# Interface changes in an antibody Fv against a DUF1330 protein

The target was a DUF1330 domain-containing protein from Pseudomonadota.

Target sequence: MSAFLIANVEVTNPEQYKQYQEFSSIAMKTHNVKVLVRGGETVTLEGNAPLRTVVMEFDTLEQAQAFHDSEEYRRARQAREGAANMTMYVVQGL

Starting Fv, numbered sequentially along each chain: VH: QITLKESGPTLVKPTQTLTLTCTFSGFDDEDDVWVVSWIRQPPGKALEWLASINFRGYKSNNPSLKSRLTVTKDTSKNQVVLTMTNMDPVDTATYYCARYDNDDGYYNLLDIWGQGTLVTVSS VL: DIQMTQSPSSLSTSVGDRVTITCRASQDINKRLAWYQQKPGKAPKLLIYAAKILQSGVASRFSGSGSGTDFTFTISSLQPEDVATYFCQQYNGRPKTFGQGTKLEIK

Modelled complex:
Amino acid sequence: MSAFLIANVEVTNPEQYKQYQEFSSIAMKTHNVKVLVRGGETVTLEGNAPLRTVVMEFDTLEQAQAFHDSEEYRRARQAREGAANMTMYVVQGL
Amino acid sequence: QITLKESGPTLVKPTQTLTLTCTFSGFDDEDDVWVVSWIRQPPGKALEWLASINFRGYKSNNPSLKSRLTVTKDTSKNQVVLTMTNMDPVDTATYYCARYDNDDGYYNLLDIWGQGTLVTVSS
Amino acid sequence: DIQMTQSPSSLSTSVGDRVTITCRASQDINKRLAWYQQKPGKAPKLLIYAAKILQSGVASRFSGSGSGTDFTFTISSLQPEDVATYFCQQYNGRPKTFGQGTKLEIK
Repeated sequence: MSAFLIANVEVTNPEQYKQYQEFSSIAMKTHNVKVLVRGGETVTLEGNAPLRTVVMEFDTLEQAQAFHDSEEYRRARQAREGAANMTMYVVQGL
Repeated sequence: QITLKESGPTLVKPTQTLTLTCTFSGFDDEDDVWVVSWIRQPPGKALEWLASINFRGYKSNNPSLKSRLTVTKDTSKNQVVLTMTNMDPVDTATYYCARYDNDDGYYNLLDIWGQGTLVTVSS
Repeated sequence: DIQMTQSPSSLSTSVGDRVTITCRASQDINKRLAWYQQKPGKAPKLLIYAAKILQSGVASRFSGSGSGTDFTFTISSLQPEDVATYFCQQYNGRPKTFGQGTKLEIK
């Protein structure tokens, strides 16, 4: 079974958001995160799809939450402050 | 410095197959997140998206042209290749390759364009 | 396909004037709209994405607004170098589609 960390993102300050991405890439590498989607092309079929989607896969919900709260990712979250509107959540896979 | 340049024939006859090559530079070999698109513009008309291919080789095509288009990549040569079958005079257009940075992949934007190449289809 | 309709098709005005161009989508595209500038014989240049965000290196006199189906592109004070064709593009659905363009000229 896998768990997924999903982010729905609207970037509001692209230059600052790139700085966040530098830190978040370091955090992802440090924790050996499997990134399945990172801002890939989105085609809206029904309703309003998020402008940017990120999907990361973990072994458990607890590991996904631990990544979000890790020191490396907390540094990325500080760099992101004010650069994007973001909804981020963790969901249990089958 | 990222650059793109289109190359290929400028004149084809009706029913022939067009092959265009987009040669790119300035992408890092460690750059895993890019998309290259082919777009055309008939003289005096709107731009039309044709096809895209990403760094992993995943492709998408304009549904109205799906059966006529093939897009491939050869990363050893820094090239993306468009093939379009059964050319017709209505396919006369300037053909562009363009890319967007999928690290910014937020918008599928075409932020870097080649200079374009005019392809004339005449009998 | 999602149709993009621009207005006006052409516009002639004076240096220093405010320029407004509109773009309407045939269905809701959220904010997935870009604006391009194209000078004769040149490739398009991206100016604005996500309806309102300026691309890096683009002059601040350019701006965009809107969401859903109705979008506006503005040049606050027209400069001689702004003579070009401007067009919108939606990237909410496939195929990605473009407006027919607005040719901007200076009197």

All structures and binding outcomes below were predicted by computation, and none was measured in an assay.

## CDR-H3 and the light-chain loops

The mutant with heavy D103E was predicted to be comparable to the starting design, which remained the running best. Heavy Asp103 had made a backbone hydrogen bond to target Arg52. The glutamate instead made one to target Gln21 and formed a salt bridge with target Arg38, apparently an even exchange.

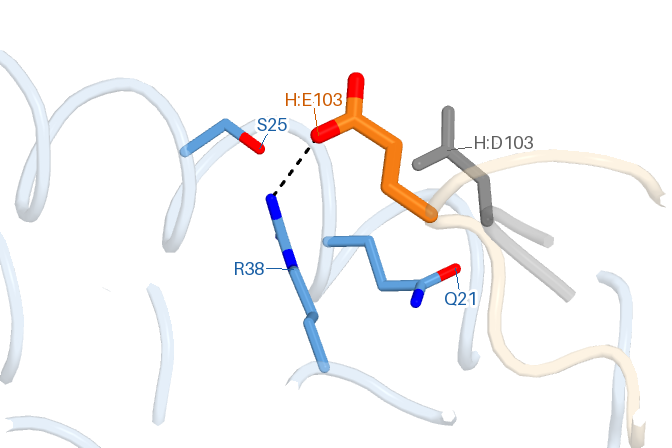
Heavy D103E, with the old side chain gray, the new one orange, and target Gln21, Ser25 and Arg38 blue. Dashes in these pictures mark polar contacts in a single prediction; a bond that most other predictions lack is treated as absent in the text.

With heavy D103S + heavy D104E + light R32Y, the Fv was predicted to bind more loosely. Light Arg32 had rested against target Thr42 and Leu51 and hydrogen-bonded to the backbone of target Ala49 and Pro50. The mutant could not be placed reliably, so its contacts offered no explanation.

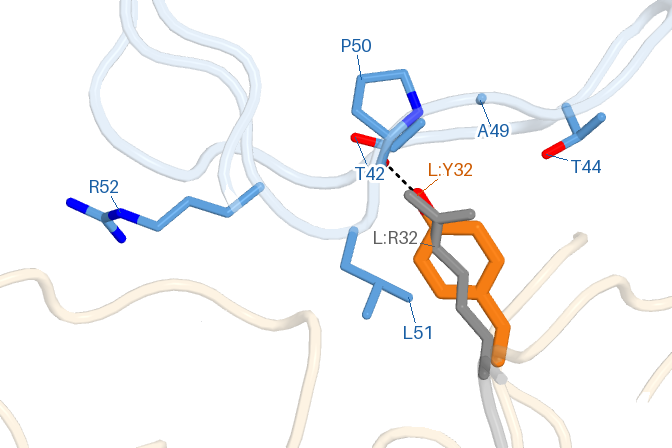
Light R32Y with target Thr42, Ala49, Pro50 and Leu51.

Light I53Y was evaluated next and was modelled to bind more strongly, becoming the running best. In CDR-L2, the isoleucine had lain against target Pro14. The tyrosine packed against target Glu10 and Thr12 and hydrogen-bonded to that glutamate, suggesting that a ring with a polar tip suited this polar strand. The pose shifted, adding a salt bridge between heavy Asp101 and target Lys18 while breaking one between light Lys31 and target Glu10.

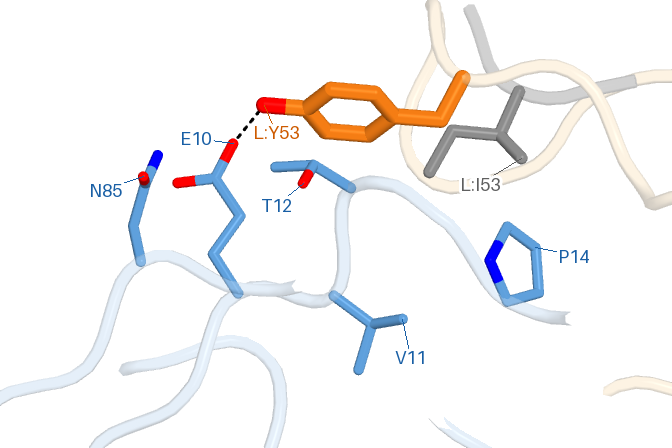
Light I53Y with target Glu10, Thr12 and Pro14.

For heavy V33L + heavy N102Q + light G93N, the predicted binding outlook was positive, and all three changes were carried forward. Heavy Leu33 in CDR-H1 packed against target Arg38, which the shorter valine had only grazed. Heavy Asn102 had hydrogen-bonded to target Gln21, whereas the glutamine bonded to the backbone of target Arg38, lay over Gly39 and Gly40, and bonded through its own backbone to Arg52. Light Asn93 just reached target Thr44.

The pose shifted again, pairing heavy Asp103 with target Arg38 and separating heavy Asp101 from target Lys18. No single change could be credited.

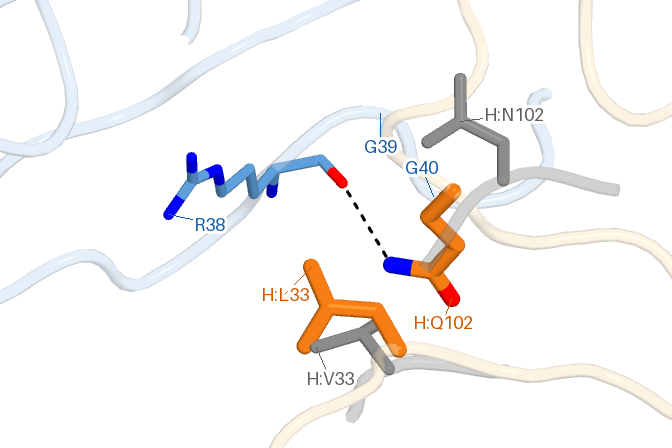
Heavy N102Q + heavy V33L with target Arg38, Gly39 and Gly40, the old binder superposed on the new pose.

## The heavy chain along target Arg38 to Glu41

The mutant with heavy N108H was a weaker predicted binder than the running best. The CDR-H3 asparagine had hydrogen-bonded to the backbone of target Gly39 and Gly40. Histidine kept these bonds, added one to the backbone of target Glu41 and packed more broadly, so the contacts alone did not explain the loss.

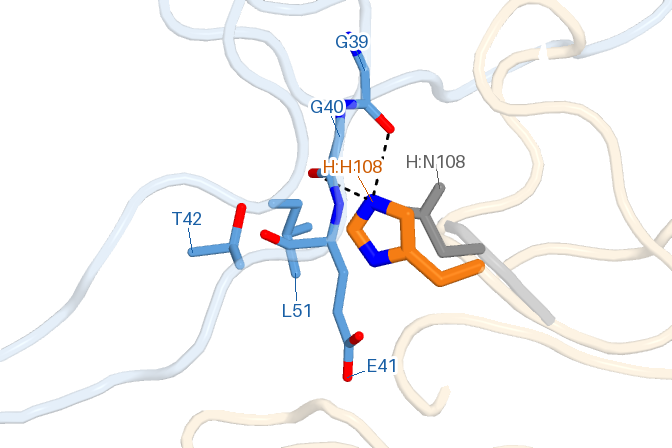
Heavy N108H with target Gly39, Gly40, Glu41 and Thr42.

With heavy Q102N, the Fv was expected to bind much like the running best, and glutamine was retained. The shorter amide preserved the hydrogen bonds to target Arg38 and Arg52, giving up only the packing against target Gly40. In this background the extra methylene seemed dispensable.

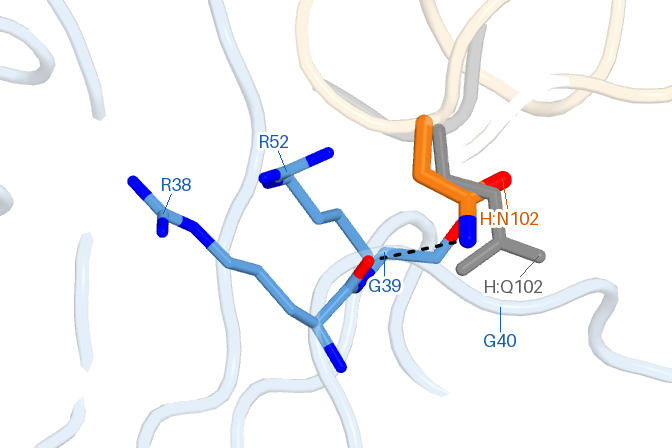
Heavy Q102N with target Arg38, Gly39, Gly40 and Arg52.

On evaluation, heavy L33W was predicted to bind more weakly than the running best. Tryptophan lay against target Arg38 as leucine had, but heavy Gln102 lost its hydrogen bond to that residue's backbone. The bulky indole may have disturbed the neighboring CDR-H3 loop.

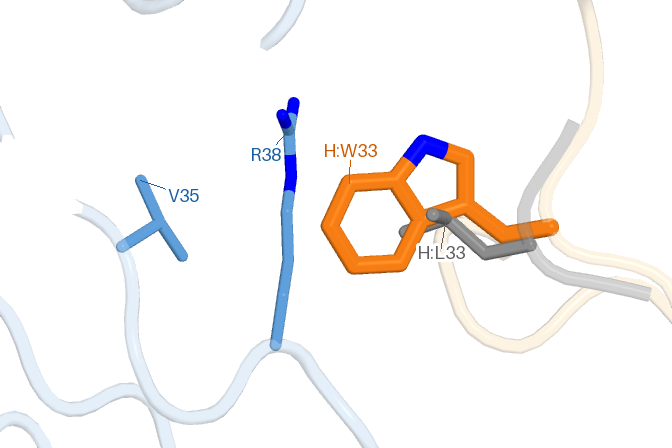
Heavy L33W with target Val35 and Arg38.

For heavy D103E + heavy N108P + light K96R, the computed outlook was negative. Heavy Glu103 kept the salt bridge to target Arg38 but not the one to Arg52. Heavy Pro108, which has no hydrogen-bond donor, lost the bonds to target Gly39 and Gly40, and light Arg96 did not reproduce the lysine's salt bridge with target Glu41. Any of these losses could have contributed.

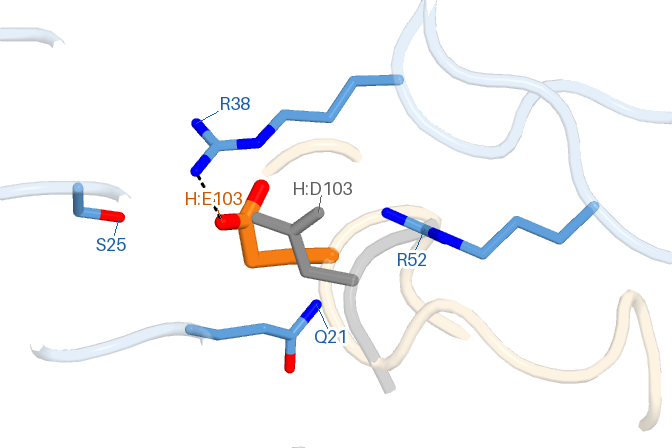
Heavy D103E with target Gln21, Arg38 and Arg52.

The mutant with heavy L33E + heavy Q102S + heavy Y107F was a weaker predicted binder than the running best. Heavy Glu33 only brushed target Arg38 despite their opposite charges, and the short heavy Ser102 lost the glutamine's contacts. Heavy Phe107, lacking the hydroxyl, gave up a hydrogen bond to the backbone of target Val11 and packing against target Glu10, Val11 and Leu51. These effects could not be separated.

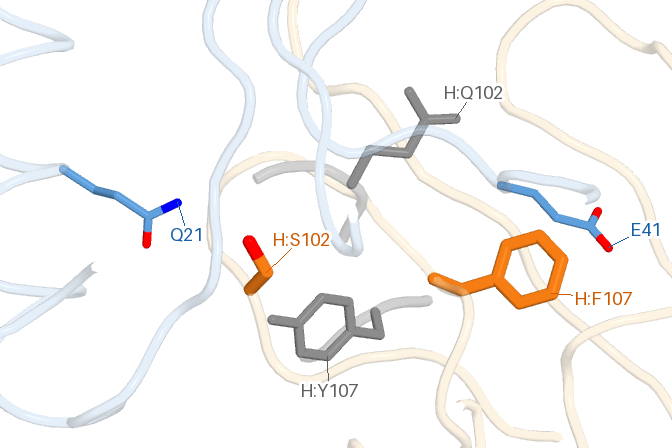
Heavy Y107F + heavy Q102S with target Gln21 and Glu41, the old binder superposed on the new pose.

## CDR-L1 and the target loop around Leu51

With light R32F, the Fv was predicted to bind more tightly, and this mutant became the running best. Phenylalanine gave up the arginine's hydrogen bonds to the backbone of target Ala49 and Pro50 but stayed against target Leu51, which light Ala50 now also contacted. Nonpolar packing around this leucine was probably worth more than bonds from a flexible, charged side chain.

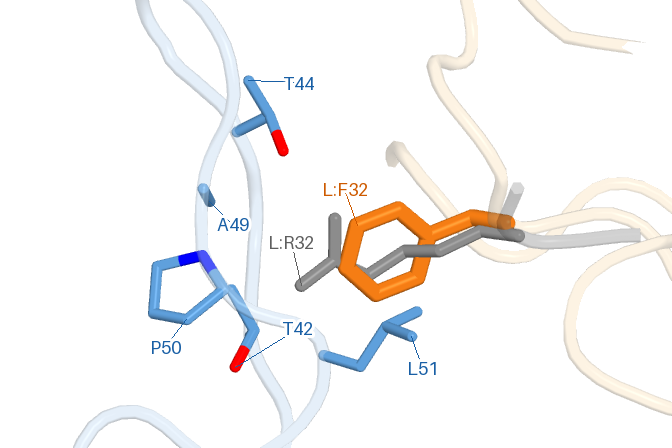
Light R32F with target Ala49, Pro50 and Leu51.

## CDR-H3, CDR-L3 and CDR-H2

For heavy D104E + heavy N108H + light R94F, the predicted outlook was strongly negative. Neither acid at heavy 104 held a steady target contact. Heavy His108 lost the hydrogen bond to target Gly39, while light Phe94 lost the arginine's salt bridge with target Glu41 and scarcely reached Val43. The latter two changes were the likelier causes.

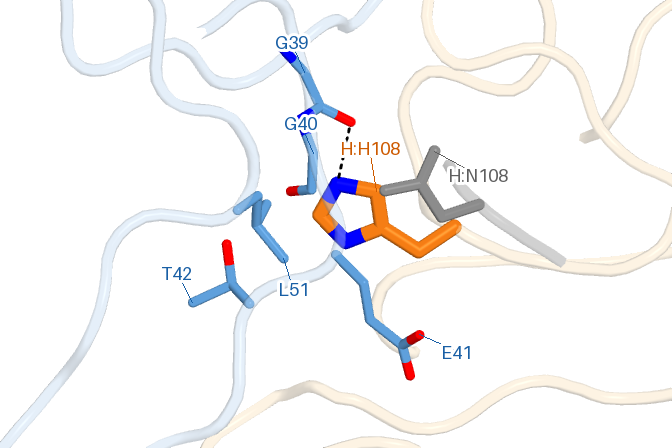
Heavy N108H with target Gly39, Gly40, Glu41 and Thr42.

The mutant with heavy S60R + heavy G105P + heavy N108H was a far weaker predicted binder than the running best. Heavy Arg60 in CDR-H2 gained a salt bridge with target Glu41, and heavy Pro105 gained packing against target Val11, Pro14 and Lys18. However, heavy His108 again lacked the bond to target Gly39, and light Asn92 and Asn93 lost their bonds to the backbone of target Thr44.

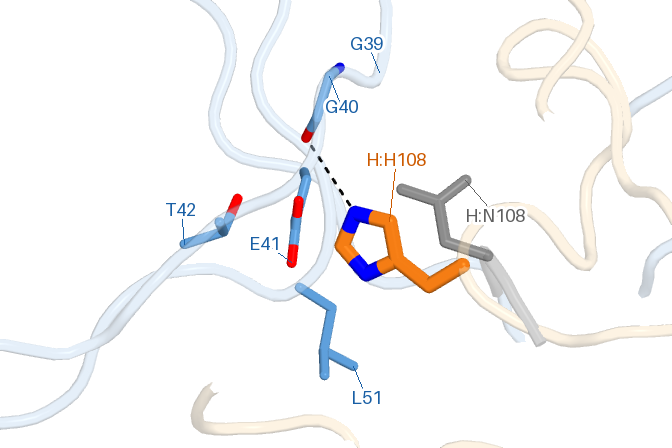
Heavy N108H beside target Gly39 to Thr42.

Heavy Q102N, evaluated now in the light Phe32 background, was modelled to bind far more weakly than the running best. The pose shifted, and the asparagine lay against target Lys18 instead of Arg38 to Gly40. Heavy Tyr106 left target Pro14, and the light-chain bonds to the backbone of target Thr44 were lost. Tolerance of the shorter amide thus appeared to depend on the rest of the interface.

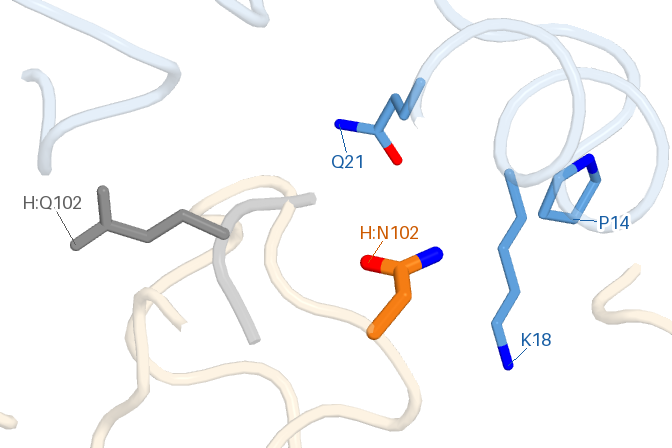
Heavy Q102N with target Pro14, Lys18 and Gln21, the old binder superposed on the new pose.

With heavy N108H alone, the Fv was predicted to bind far more loosely. Histidine packed against target Gly40, Glu41 and Thr42 but lost the bond to Gly39. Because it had also been unfavorable earlier with that bond intact, the ring itself may have fitted poorly against this stretch of backbone.

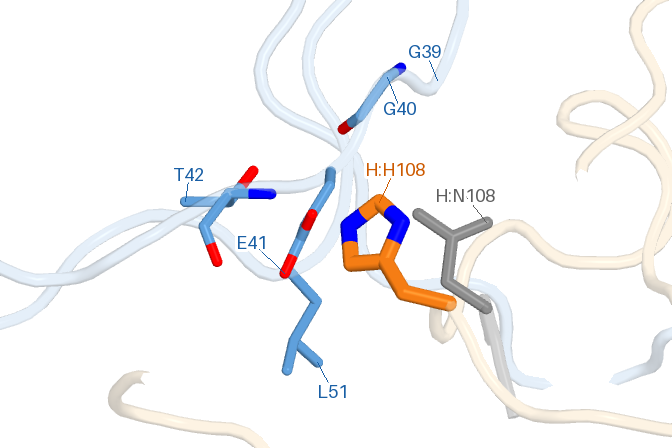
Heavy N108H with target Gly39 to Thr42 and Leu51.

For heavy S60R + heavy N108H + light R94F, the computed outlook was strongly negative. Heavy Arg60 formed a salt bridge with target Glu41 as light Phe94 lost one, but this did not rescue the mutant. Heavy His108, again without the bond to target Gly39, could have accounted for much of the decline.

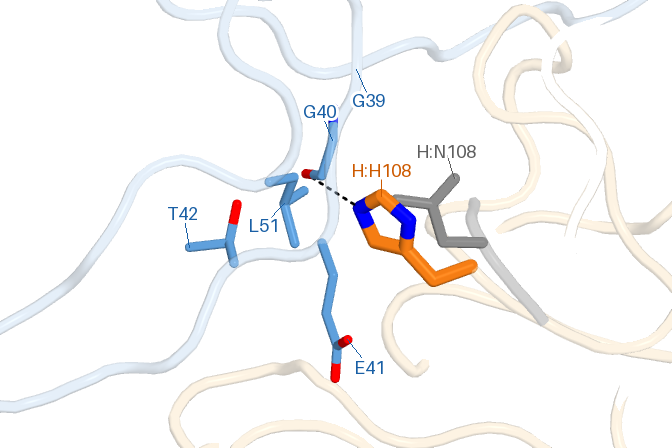
Heavy N108H near target Gly39, Gly40 and Glu41.

The mutant with light Y91N was a weaker predicted binder than the running best. Both side chains only grazed target Thr42, so direct contacts did not explain the result. The tyrosine ring may have supported the surrounding antibody loops.

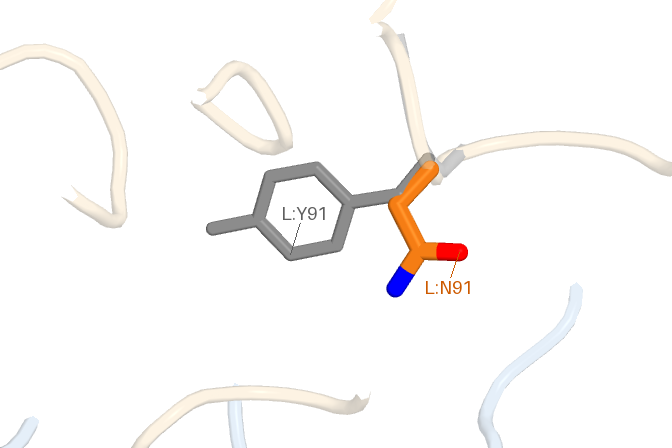
Light Y91N, with no target residue near enough to be drawn.

With heavy G105P + heavy N108H + light R94F, the Fv was expected to bind far more loosely. The proline added packing, and light Asn30 gained a hydrogen bond to target Asn48. Lost were the bonds from heavy 102 and 108 to target Arg38 and Gly39, respectively, and the salt bridge from light 94 to target Glu41. The histidine again obscured the cost of the other changes.

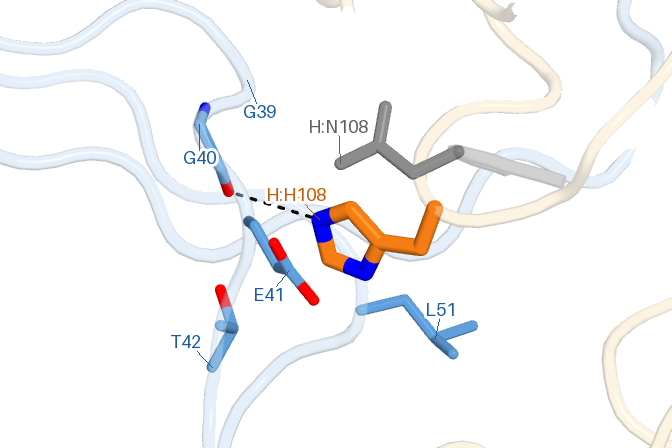
Heavy N108H alongside target Gly39, Gly40, Glu41 and Thr42.

Evaluated alone, heavy G105P was predicted to bind more weakly than the running best. Glycine had scarcely met target Pro14, whereas proline packed against target Val11, Pro14 and Lys18. Light Lys31 gained contact with target Leu51, but light Asn93 lost its bond to target Thr44. Restricting the CDR-H3 backbone may have cost more than the packing returned.

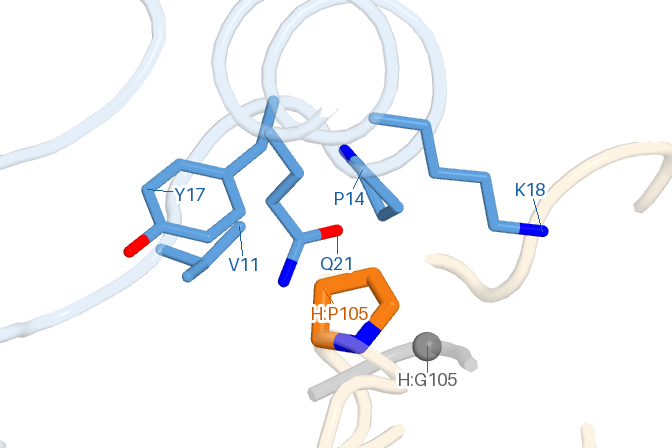
Heavy G105P with target Val11, Pro14 and Lys18.

## The interface as a whole

The best design overall carried heavy V33L + heavy N102Q + light R32F + light I53Y + light G93N. It was predicted to bind far better than the starting Fv, with a confidently modelled interface.

Final Fv: VH: QITLKESGPTLVKPTQTLTLTCTFSGFDDEDDLWVVSWIRQPPGKALEWLASINFRGYKSNNPSLKSRLTVTKDTSKNQVVLTMTNMDPVDTATYYCARYDQDDGYYNLLDIWGQGTLVTVSS VL: DIQMTQSPSSLSTSVGDRVTITCRASQDINKFLAWYQQKPGKAPKLLIYAAKYLQSGVASRFSGSGSGTDFTFTISSLQPEDVATYFCQQYNNRPKTFGQGTKLEIK

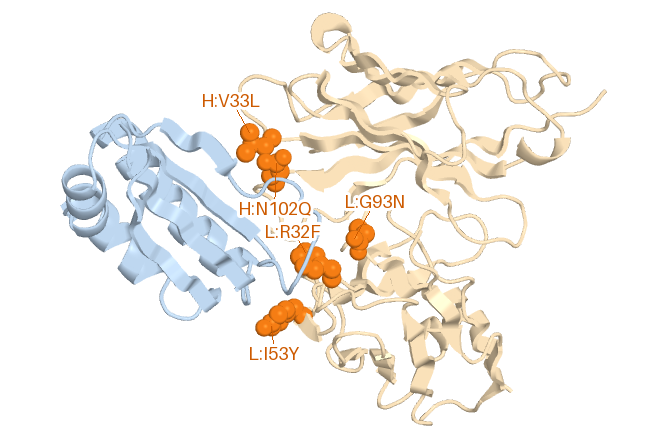
The final complex, with the target pale blue, the binder pale orange and the changed side chains as orange spheres.

On the heavy chain, the predictions favored amides against the target backbone from Arg38 to Gly40, namely glutamine at heavy 102 and asparagine at heavy 108. They favored a medium-sized aliphatic residue at heavy 33 against target Arg38, and flexible glycine at heavy 105. An acid at heavy 103 complemented target Arg38 and Arg52, while heavy Tyr106, never varied, covered the target helix from Pro14 to Gln21.

On the light chain, the predictions favored aromatics: phenylalanine at light 32 against target Leu51, and tyrosine at light 53 against target Glu10 and Thr12. Light Asn92 and Asn93 held target Thr44, light Lys31 paired with target Glu10, and light Arg94 and Lys96 paired with target Glu41, although none of these five was changed alone.

The predictions disfavored histidine at heavy 108 most consistently, along with tryptophan at heavy 33, proline at heavy 105, asparagine at light 91 and, once light Phe32 was present, asparagine at heavy 102. Added bulk or extra contacts did not by themselves improve predicted binding, particularly where hydrogen bonds to the target backbone were disturbed elsewhere.